# Antibody design against a Tessaracoccus glyoxalase

Target, a glyoxalase from Tessaracoccus (possibly a single domain): MRIAMVSIHVTEPAHAYRFYTEVLGFETSLALPESDVFVVNAPGQDLGLLLEPSDSALGEEYRSGLRAAGIPVLVMSTDTLFSDIERLRAEGVHFVGDVFRDASGEAINFSDSVGNLIQLHQGAL

Starting Fv, numbered sequentially along each chain: VH: EVQLVESGGGLVQPGGSLRLSCAASGLIASLKGERWVRQAPGKGLEWVSLIKRSGSQYYADSVKGRFIISRHNSKNILYLQMNSLRAEDTAVYFCARFSIRAEEEVWGQGTAVTVSA VL: DIQLTQSPSFLSASVGDRVTITCRASQGIGLFVAWYQQKPGRAPKLLIYAAVLLASGVPSRFSGSGSGTVFTLTISSLQPEDFATYYCQQAYVVPFTFGQGTKLEIK

A model of the two together, with the target as the first chain:
Amino acid sequence: MRIAMVSIHVTEPAHAYRFYTEVLGFETSLALPESDVFVVNAPGQDLGLLLEPSDSALGEEYRSGLRAAGIPVLVMSTDTLFSDIERLRAEGVHFVGDVFRDASGEAINFSDSVGNLIQLHQGAL
Amino acid sequence: EVQLVESGGGLVQPGGSLRLSCAASGLIASLKGERWVRQAPGKGLEWVSLIKRSGSQYYADSVKGRFIISRHNSKNILYLQMNSLRAEDTAVYFCARFSIRAEEEVWGQGTAVTVSA
Amino acid sequence: DIQLTQSPSFLSASVGDRVTITCRASQGIGLFVAWYQQKPGRAPKLLIYAAVLLASGVPSRFSGSGSGTVFTLTISSLQPEDFATYYCQQAYVVPFTFGQGTKLEIK
Repeated sequence: MRIAMVSIHVTEPAHAYRFYTEVLGFETSLALPESDVFVVNAPGQDLGLLLEPSDSALGEEYRSGLRAAGIPVLVMSTDTLFSDIERLRAEGVHFVGDVFRDASGEAINFSDSVGNLIQLHQGAL
Repeated sequence: EVQLVESGGGLVQPGGSLRLSCAASGLIASLKGERWVRQAPGKGLEWVSLIKRSGSQYYADSVKGRFIISRHNSKNILYLQMNSLRAEDTAVYFCARFSIRAEEEVWGQGTAVTVSA
Repeated sequence: DIQLTQSPSFLSASVGDRVTITCRASQGIGLFVAWYQQKPGRAPKLLIYAAVLLASGVPSRFSGSGSGTVFTLTISSLQPEDFATYYCQQAYVVPFTFGQGTKLEIK
């Protein structure tokens, strides 16, 4: 068995869709603005990311609680961490804190502009 | 399998009111994008109204101020209260929702509204 | 409101033909166009969303293209079950308006 879809809660699904596709370069699996349904996937990855509206008490408490605690809702992998940071900064992405290092490699957090922190991680060589 | 069934249509005089209902059955928890679309006899589709899960309501200009979309969350029924009806409101009214689990739109069969003196 | 104009409004074609229907928006709507098929006495059926993506269960002979203000629906080899009326809908901003429709009939 494999994971076909996971969800994250976002403050504005249509805005999130544009951020994930236009800024992060994700592909569209579903985009139904009338239904507030947006599913994206990283290029070459057969895993749907559902951008769920955080408009219920439970969803909003979860999203805002993670954000307030500084906990990334996702970890994304890259082989080109520093060039990605440079590109994303040039596109106006807000990075939170500095690059940090541990035994697993190097990482930095950024805001997805729709209420979440995302961690970008490059593994050790 | 999700099914949508509209009801509440009928014959009404200009200035009158009707309330349409759209009941859902089957796997309900994954339904999104609750809305009404109408089609006058021999004419094309016209978007009428949408309600989001947040409760935000949206209307076509032709019905704004006269129609009220609402829903009963525990019964999973979508409503369209139609007031101050006019001859141009004569149409078949469809409800539609999207099922994330089935990855498809679900439409009702439509309910006919006739506004005539 | 965003107006959508379809062309042609009426099309006569034979089984096996390739047909193309155009939808023109009164302002830019990115990729946010849906295409619907409707047979008489039935509810509409979603064919294409986000201008190019095929809805679940729709045959691969259907395809969509375009961006901005001009969009097309193409049926690569017309089948008997494809004779219907086709609508585009913009899904960019409320109200989510429909085109006037294109009736596709057998020649």

All structures and binding changes here were predicted by a computational model, not measured.

## The VH loops and VL framework

The first design, VH Arg35Gln in CDR-H1, was computed to be unfavorable relative to the starting sequence. The edit removed a positive charge, but neither version had a reliable pose, so contacts could not explain the difference.

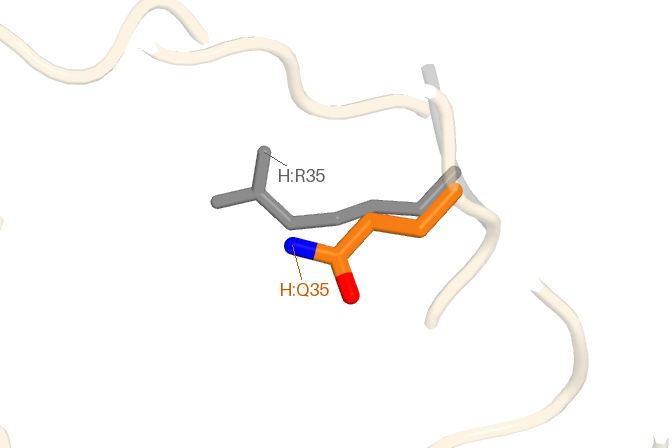
VH Arg35Gln, old side chain gray and new orange, with the old binder laid onto the new pose and no target residue (otherwise blue) near enough to draw. Throughout, dashed lines are the polar contacts of just the one model drawn; the description keeps to bonds found in a majority of the models.

Combining VH Gly33Lys in CDR-H1, VH Ser54Tyr in CDR-H2 and VL Tyr49Asp in the framework was predicted to be harmful. The binding mode remained uncertain, and no one edit could be blamed. The starting design stayed the parent sequence.

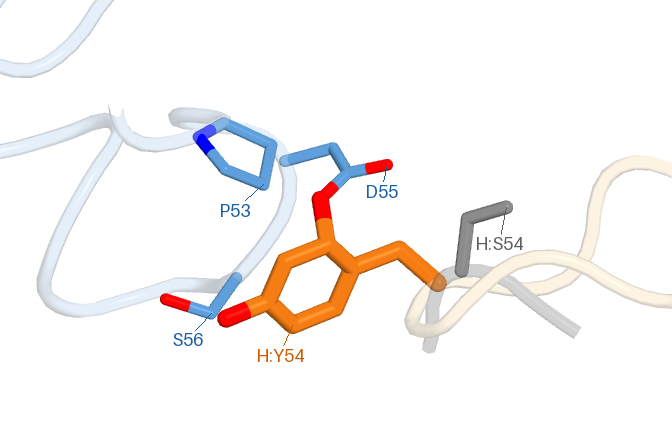
VH Ser54Tyr with the target's Pro53, Asp55 and Ser56.

VH Ile100Leu, in CDR-H3, was expected to help. Where the isoleucine version had no dependable placement, leucine rested against the target's Met5 and Leu50. Both side chains are hydrophobic and equal in size, so moving the branch away from the backbone may have improved the fit to this nonpolar patch. The edit was carried forward.

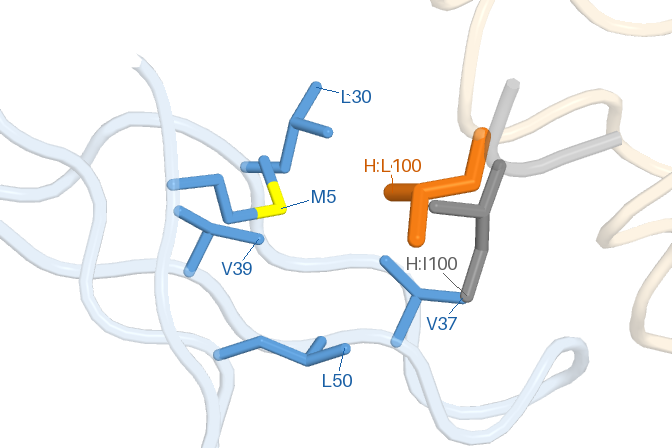
VH Ile100Leu with the target's Met5, Leu30, Val37, Val39 and Leu50.

## Around the target's Pro33 and Glu34

VL Ala91Gln, in CDR-L3, was computed to be strongly favorable. Alanine had touched the target's Pro33, and glutamine reached Glu34 as well. Elsewhere, VH Phe98 gained contact with the target's Ser35 and VL Phe32 with its Tyr17, although VH Glu105 came near the like-charged Glu34. A longer, neutral polar side chain plausibly suited this short helical turn and helped seat both chains. This design became the parent sequence.

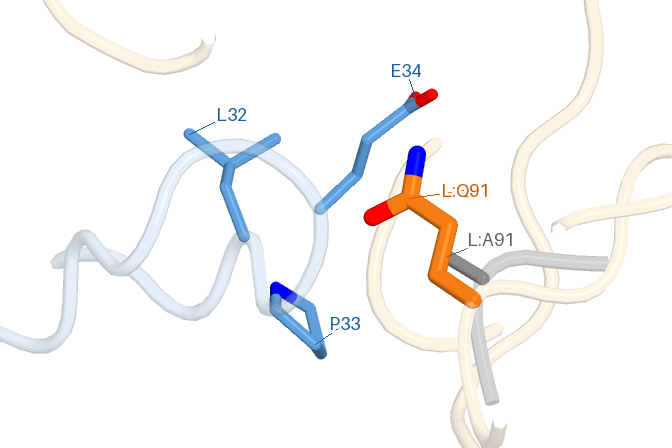
VL Ala91Gln with the target's Leu32, Pro33 and Glu34.

Together, VH Gly33Asp, VH Ser54Ala and VL Tyr49Asp were predicted to be very harmful, and the model could no longer place the antibody reliably. In the parent sequence, VH Gly33 had grazed the target's Glu34 and Ser35, and VH Ser54 had met its Asp55. VL Tyr49 had lain along the target strand from Leu30 to Leu32, hydrogen bonding to the Ser29 backbone. Losing that aromatic cover or bringing an acid near Glu34 could each have been costly, but the effects were not separable.

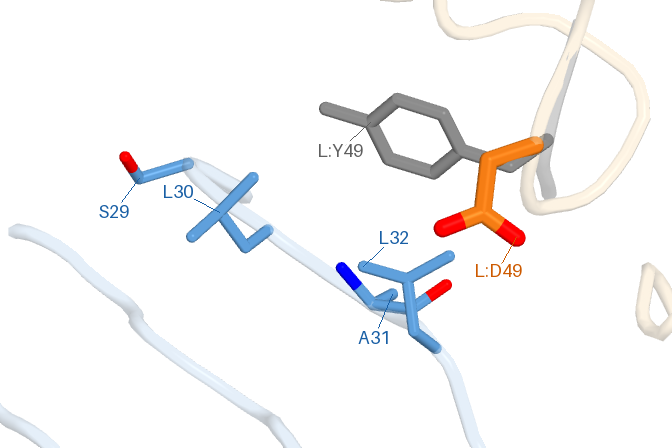
VL Tyr49Asp, laid onto the earlier design's pose, with the target's Ser29, Leu30, Ala31 and Leu32.

On its own, VH Gly33Leu was expected to hurt badly. Glycine's light contact with the target's Glu34 and Ser35 gave way to an uncertain pose. The position probably had little room for a side chain, or the loop needed glycine's backbone freedom.

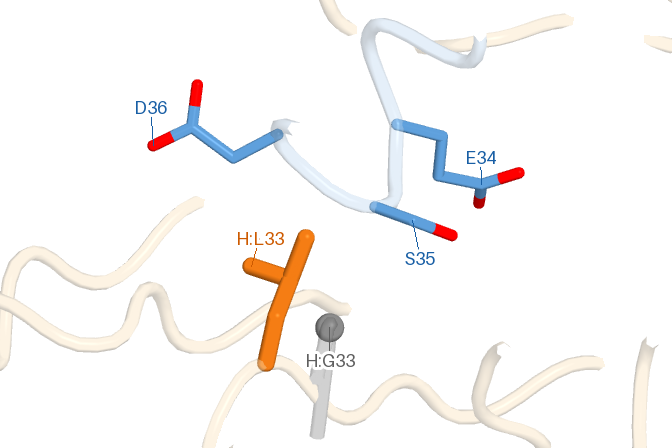
VH Gly33Leu with the target's Glu34, Ser35 and Asp36.

## The hydrophobic strands and their polar edges

VH Leu100His was computed to be strongly unfavorable. In the parent sequence, leucine only brushed the target's Leu30, Val37 and Leu50. Histidine settled against Met5 and Leu50, while VH Ser54 lost the target's Asp55 and VH Glu103 lost its Leu30. The rigid, polar ring may have fitted the nonpolar patch only by shifting the antibody. Leucine was retained.

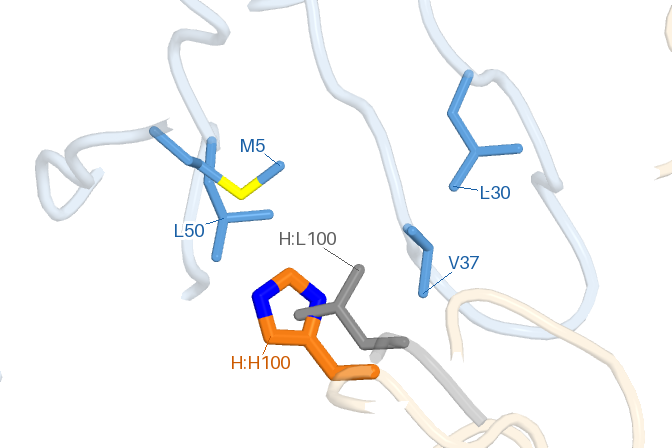
VH Leu100His with the target's Met5, Leu30, Val37 and Leu50.

A design with VH Lys52Arg in CDR-H2, VH Glu103Arg in CDR-H3 and VL Gly30Tyr in CDR-L1 was predicted to be helpful. VH Lys52 had formed a salt bridge with the target's Asp36. Arginine stayed against Asp36 but instead hydrogen bonded to the backbone of Pro33 and Glu34, a role that suits its broad guanidinium group. VH Arg103 kept the glutamate's contact with the target's Leu30 and added hydrogen bonds to the side chain and backbone of Ser29.

VL Gly30 had made no consistent contact, whereas tyrosine lay against the target's helical Arg18 and Glu22 and hydrogen bonded to the latter. Added positive charge may also have suited this acidic surface. No edit could take the credit alone, and all three entered the parent sequence.

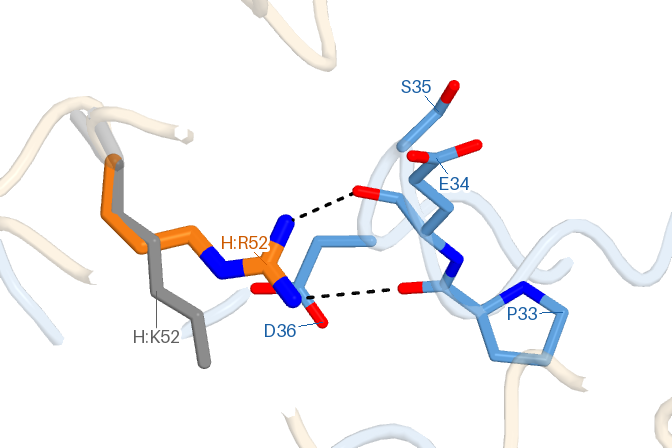
VH Lys52Arg with the target's Pro33, Glu34, Ser35 and Asp36.

## CDR-H1 and the target's helices

VH Gly33Pro was expected to hurt. Proline lost glycine's slight contact with the target's Glu34 and Ser35. Its neighbor VH Glu34 gained a hydrogen bond to the target's Ser35, but VH Lys32 lost both its contact with Val37 and its salt bridge to Glu52. VH Arg103 also let go of the Ser29 backbone. These shifts suggested a reshaped loop, consistent with a need for glycine's small size or flexibility.

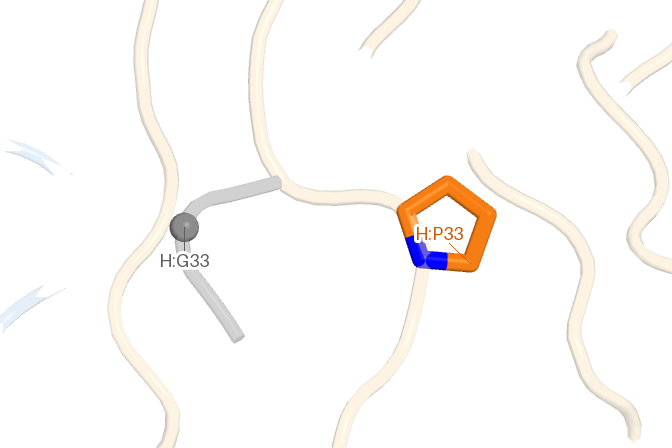
VH Gly33Pro, with the old binder laid onto the new pose and no target residue near enough to draw.

The combination of VH Arg52Ile, VH Leu100Ile and VL Phe32Met was computed to be highly unfavorable. VH Ile52 could not make arginine's hydrogen bonds to the target backbone and scarcely reached Asp36. VH Ile100 touched the target's Val37 in addition to Leu50, which leucine had contacted in this parent sequence.

In CDR-L1, VL Phe32 had spanned the target's Ala14, Tyr17, Pro33 and Phe38, while methionine held only Tyr17 and Pro33. VL Gln91 also lost a hydrogen bond to the target's Glu34 backbone, though VH Glu105 moved away from that acid. The lost hydrogen bonds and aromatic packing were plausible causes, but neither was isolated.

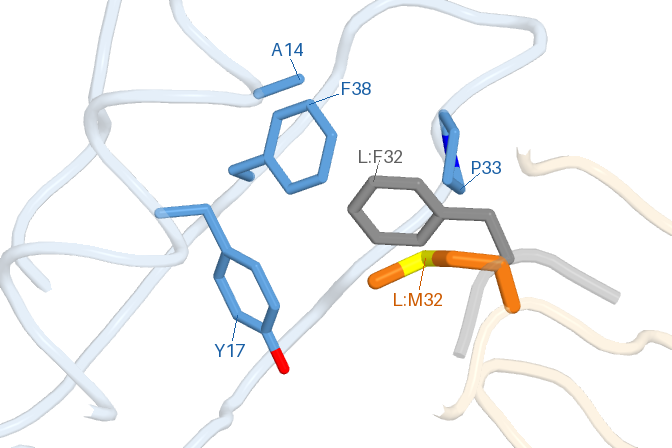
VL Phe32Met with the target's Ala14, Tyr17, Pro33 and Phe38.

VL Phe96Asn, in CDR-L3, was predicted to be very harmful. Phenylalanine had pressed against the target's Glu34, and with asparagine there was no trustworthy pose. The ring probably formed a wall around the glutamate that a small polar side chain could not replace.

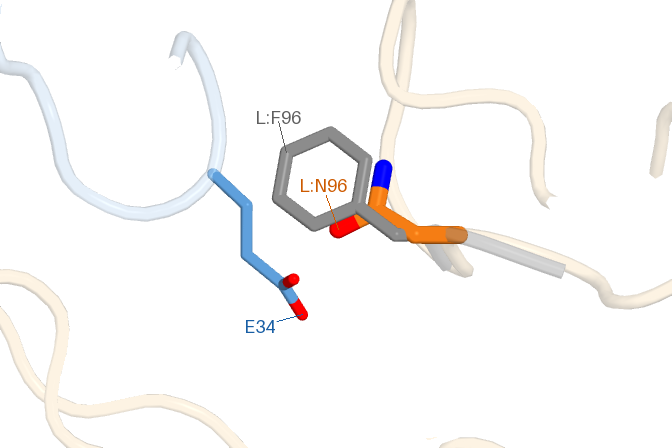
VL Phe96Asn, laid onto the earlier design's pose, with the target's Glu34.

## The rim and CDR-H2

In CDR-L1, VL Leu31Asn was predicted to be harmless, with no clear gain. Leucine had no persistent target contact, while asparagine hydrogen bonded to the target's Tyr17. That bond may merely have replaced one to water. The parent sequence kept leucine.

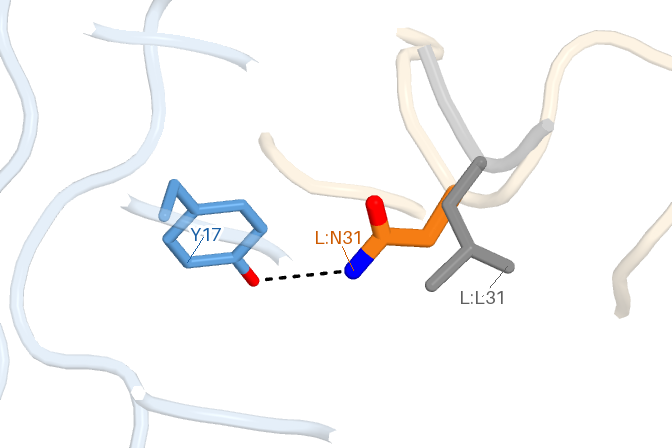
VL Leu31Asn with the target's Tyr17.

VH Gly33Asn, VH Arg52Ile and the CDR-L2 edit VL Ala50Asn were together expected to hurt severely. No reliable pose remained. Previously, VH Gly33 had skimmed the target's Glu34 and Ser35, VH Arg52 had bonded to the backbone of its Pro33 and Glu34, and VL Ala50 had just reached its Ala31. The result agreed with earlier losses involving these VH positions, but could not establish the effect of VL Asn50.

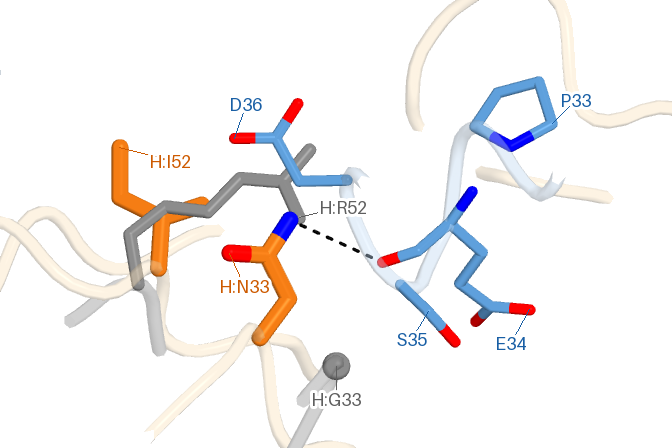
VH Arg52Ile and VH Gly33Asn with the target's Pro33, Glu34, Ser35 and Asp36.

VH Arg53His, in CDR-H2, was computed to be roughly neutral and was not adopted. Arginine had formed salt bridges with the target's Glu52 and Asp55 and a hydrogen bond to its Pro53 backbone. Histidine made no lasting contact, so the contacts did not explain the outcome. Perhaps those interactions barely repaid the cost of displacing water.

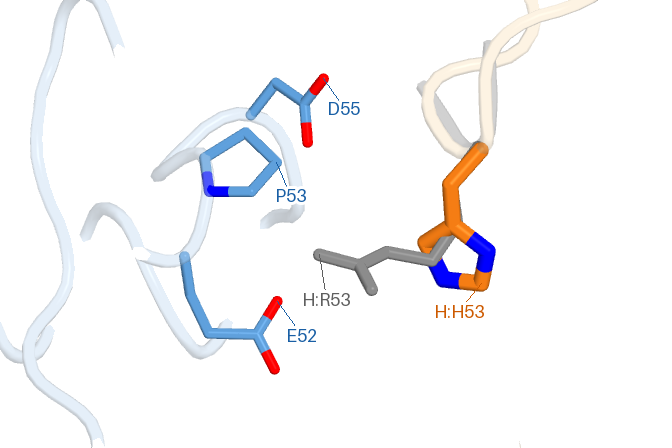
VH Arg53His with the target's Glu52, Pro53 and Asp55.

## The interface as a whole

The best design carried VH Lys52Arg, Ile100Leu and Glu103Arg with VL Gly30Tyr and Ala91Gln. It had a confident modelled interface and was predicted to bind far better than the start.

Its sequence: VH: EVQLVESGGGLVQPGGSLRLSCAASGLIASLKGERWVRQAPGKGLEWVSLIRRSGSQYYADSVKGRFIISRHNSKNILYLQMNSLRAEDTAVYFCARFSLRAREEVWGQGTAVTVSA VL: DIQLTQSPSFLSASVGDRVTITCRASQGIYLFVAWYQQKPGRAPKLLIYAAVLLASGVPSRFSGSGSGTVFTLTISSLQPEDFATYYCQQQYVVPFTFGQGTKLEIK

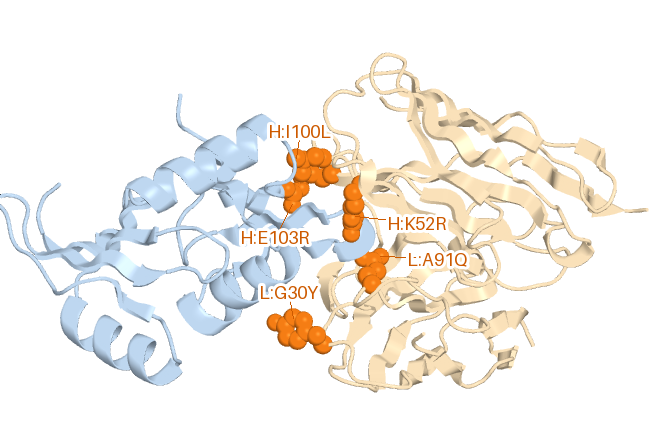
The final complex, target pale blue and binder pale orange, with side chains that differ from the start as orange spheres.

The predictions favored enclosing the target's Glu34 with both polar and aromatic groups. VH Arg35 supplied a salt bridge, VH Trp47 and VL Gln89 hydrogen bonds, VL Gln91 and VH Arg52 backbone bonds, and VL Phe96 a ring to lean on. Single edits supported VL Gln91 and Phe96 most clearly. The nearby VH Glu105 remained an untested possible repulsion.

On the target's nonpolar surfaces, the model preferred leucine at VH 100, against Leu50. The best design also placed aromatics at VH 98 and VL 49 along Leu30 and Leu32, and at VL 32 between Tyr17 and Pro33. VH Arg103 and VL Tyr30 added hydrogen bonds to the target's Ser29 and Glu22, although their benefit was seen only jointly with VH Arg52.

The predictions argued against replacing VH Gly33, putting histidine at VH 100 or shrinking VL Phe96 to asparagine. On evidence from combined edits only, they also disfavored VH Ile52, VL Asp49 and VL Met32. VL 31 and VH 53 each tolerated the substitution tried, making them the likeliest places to allow variation.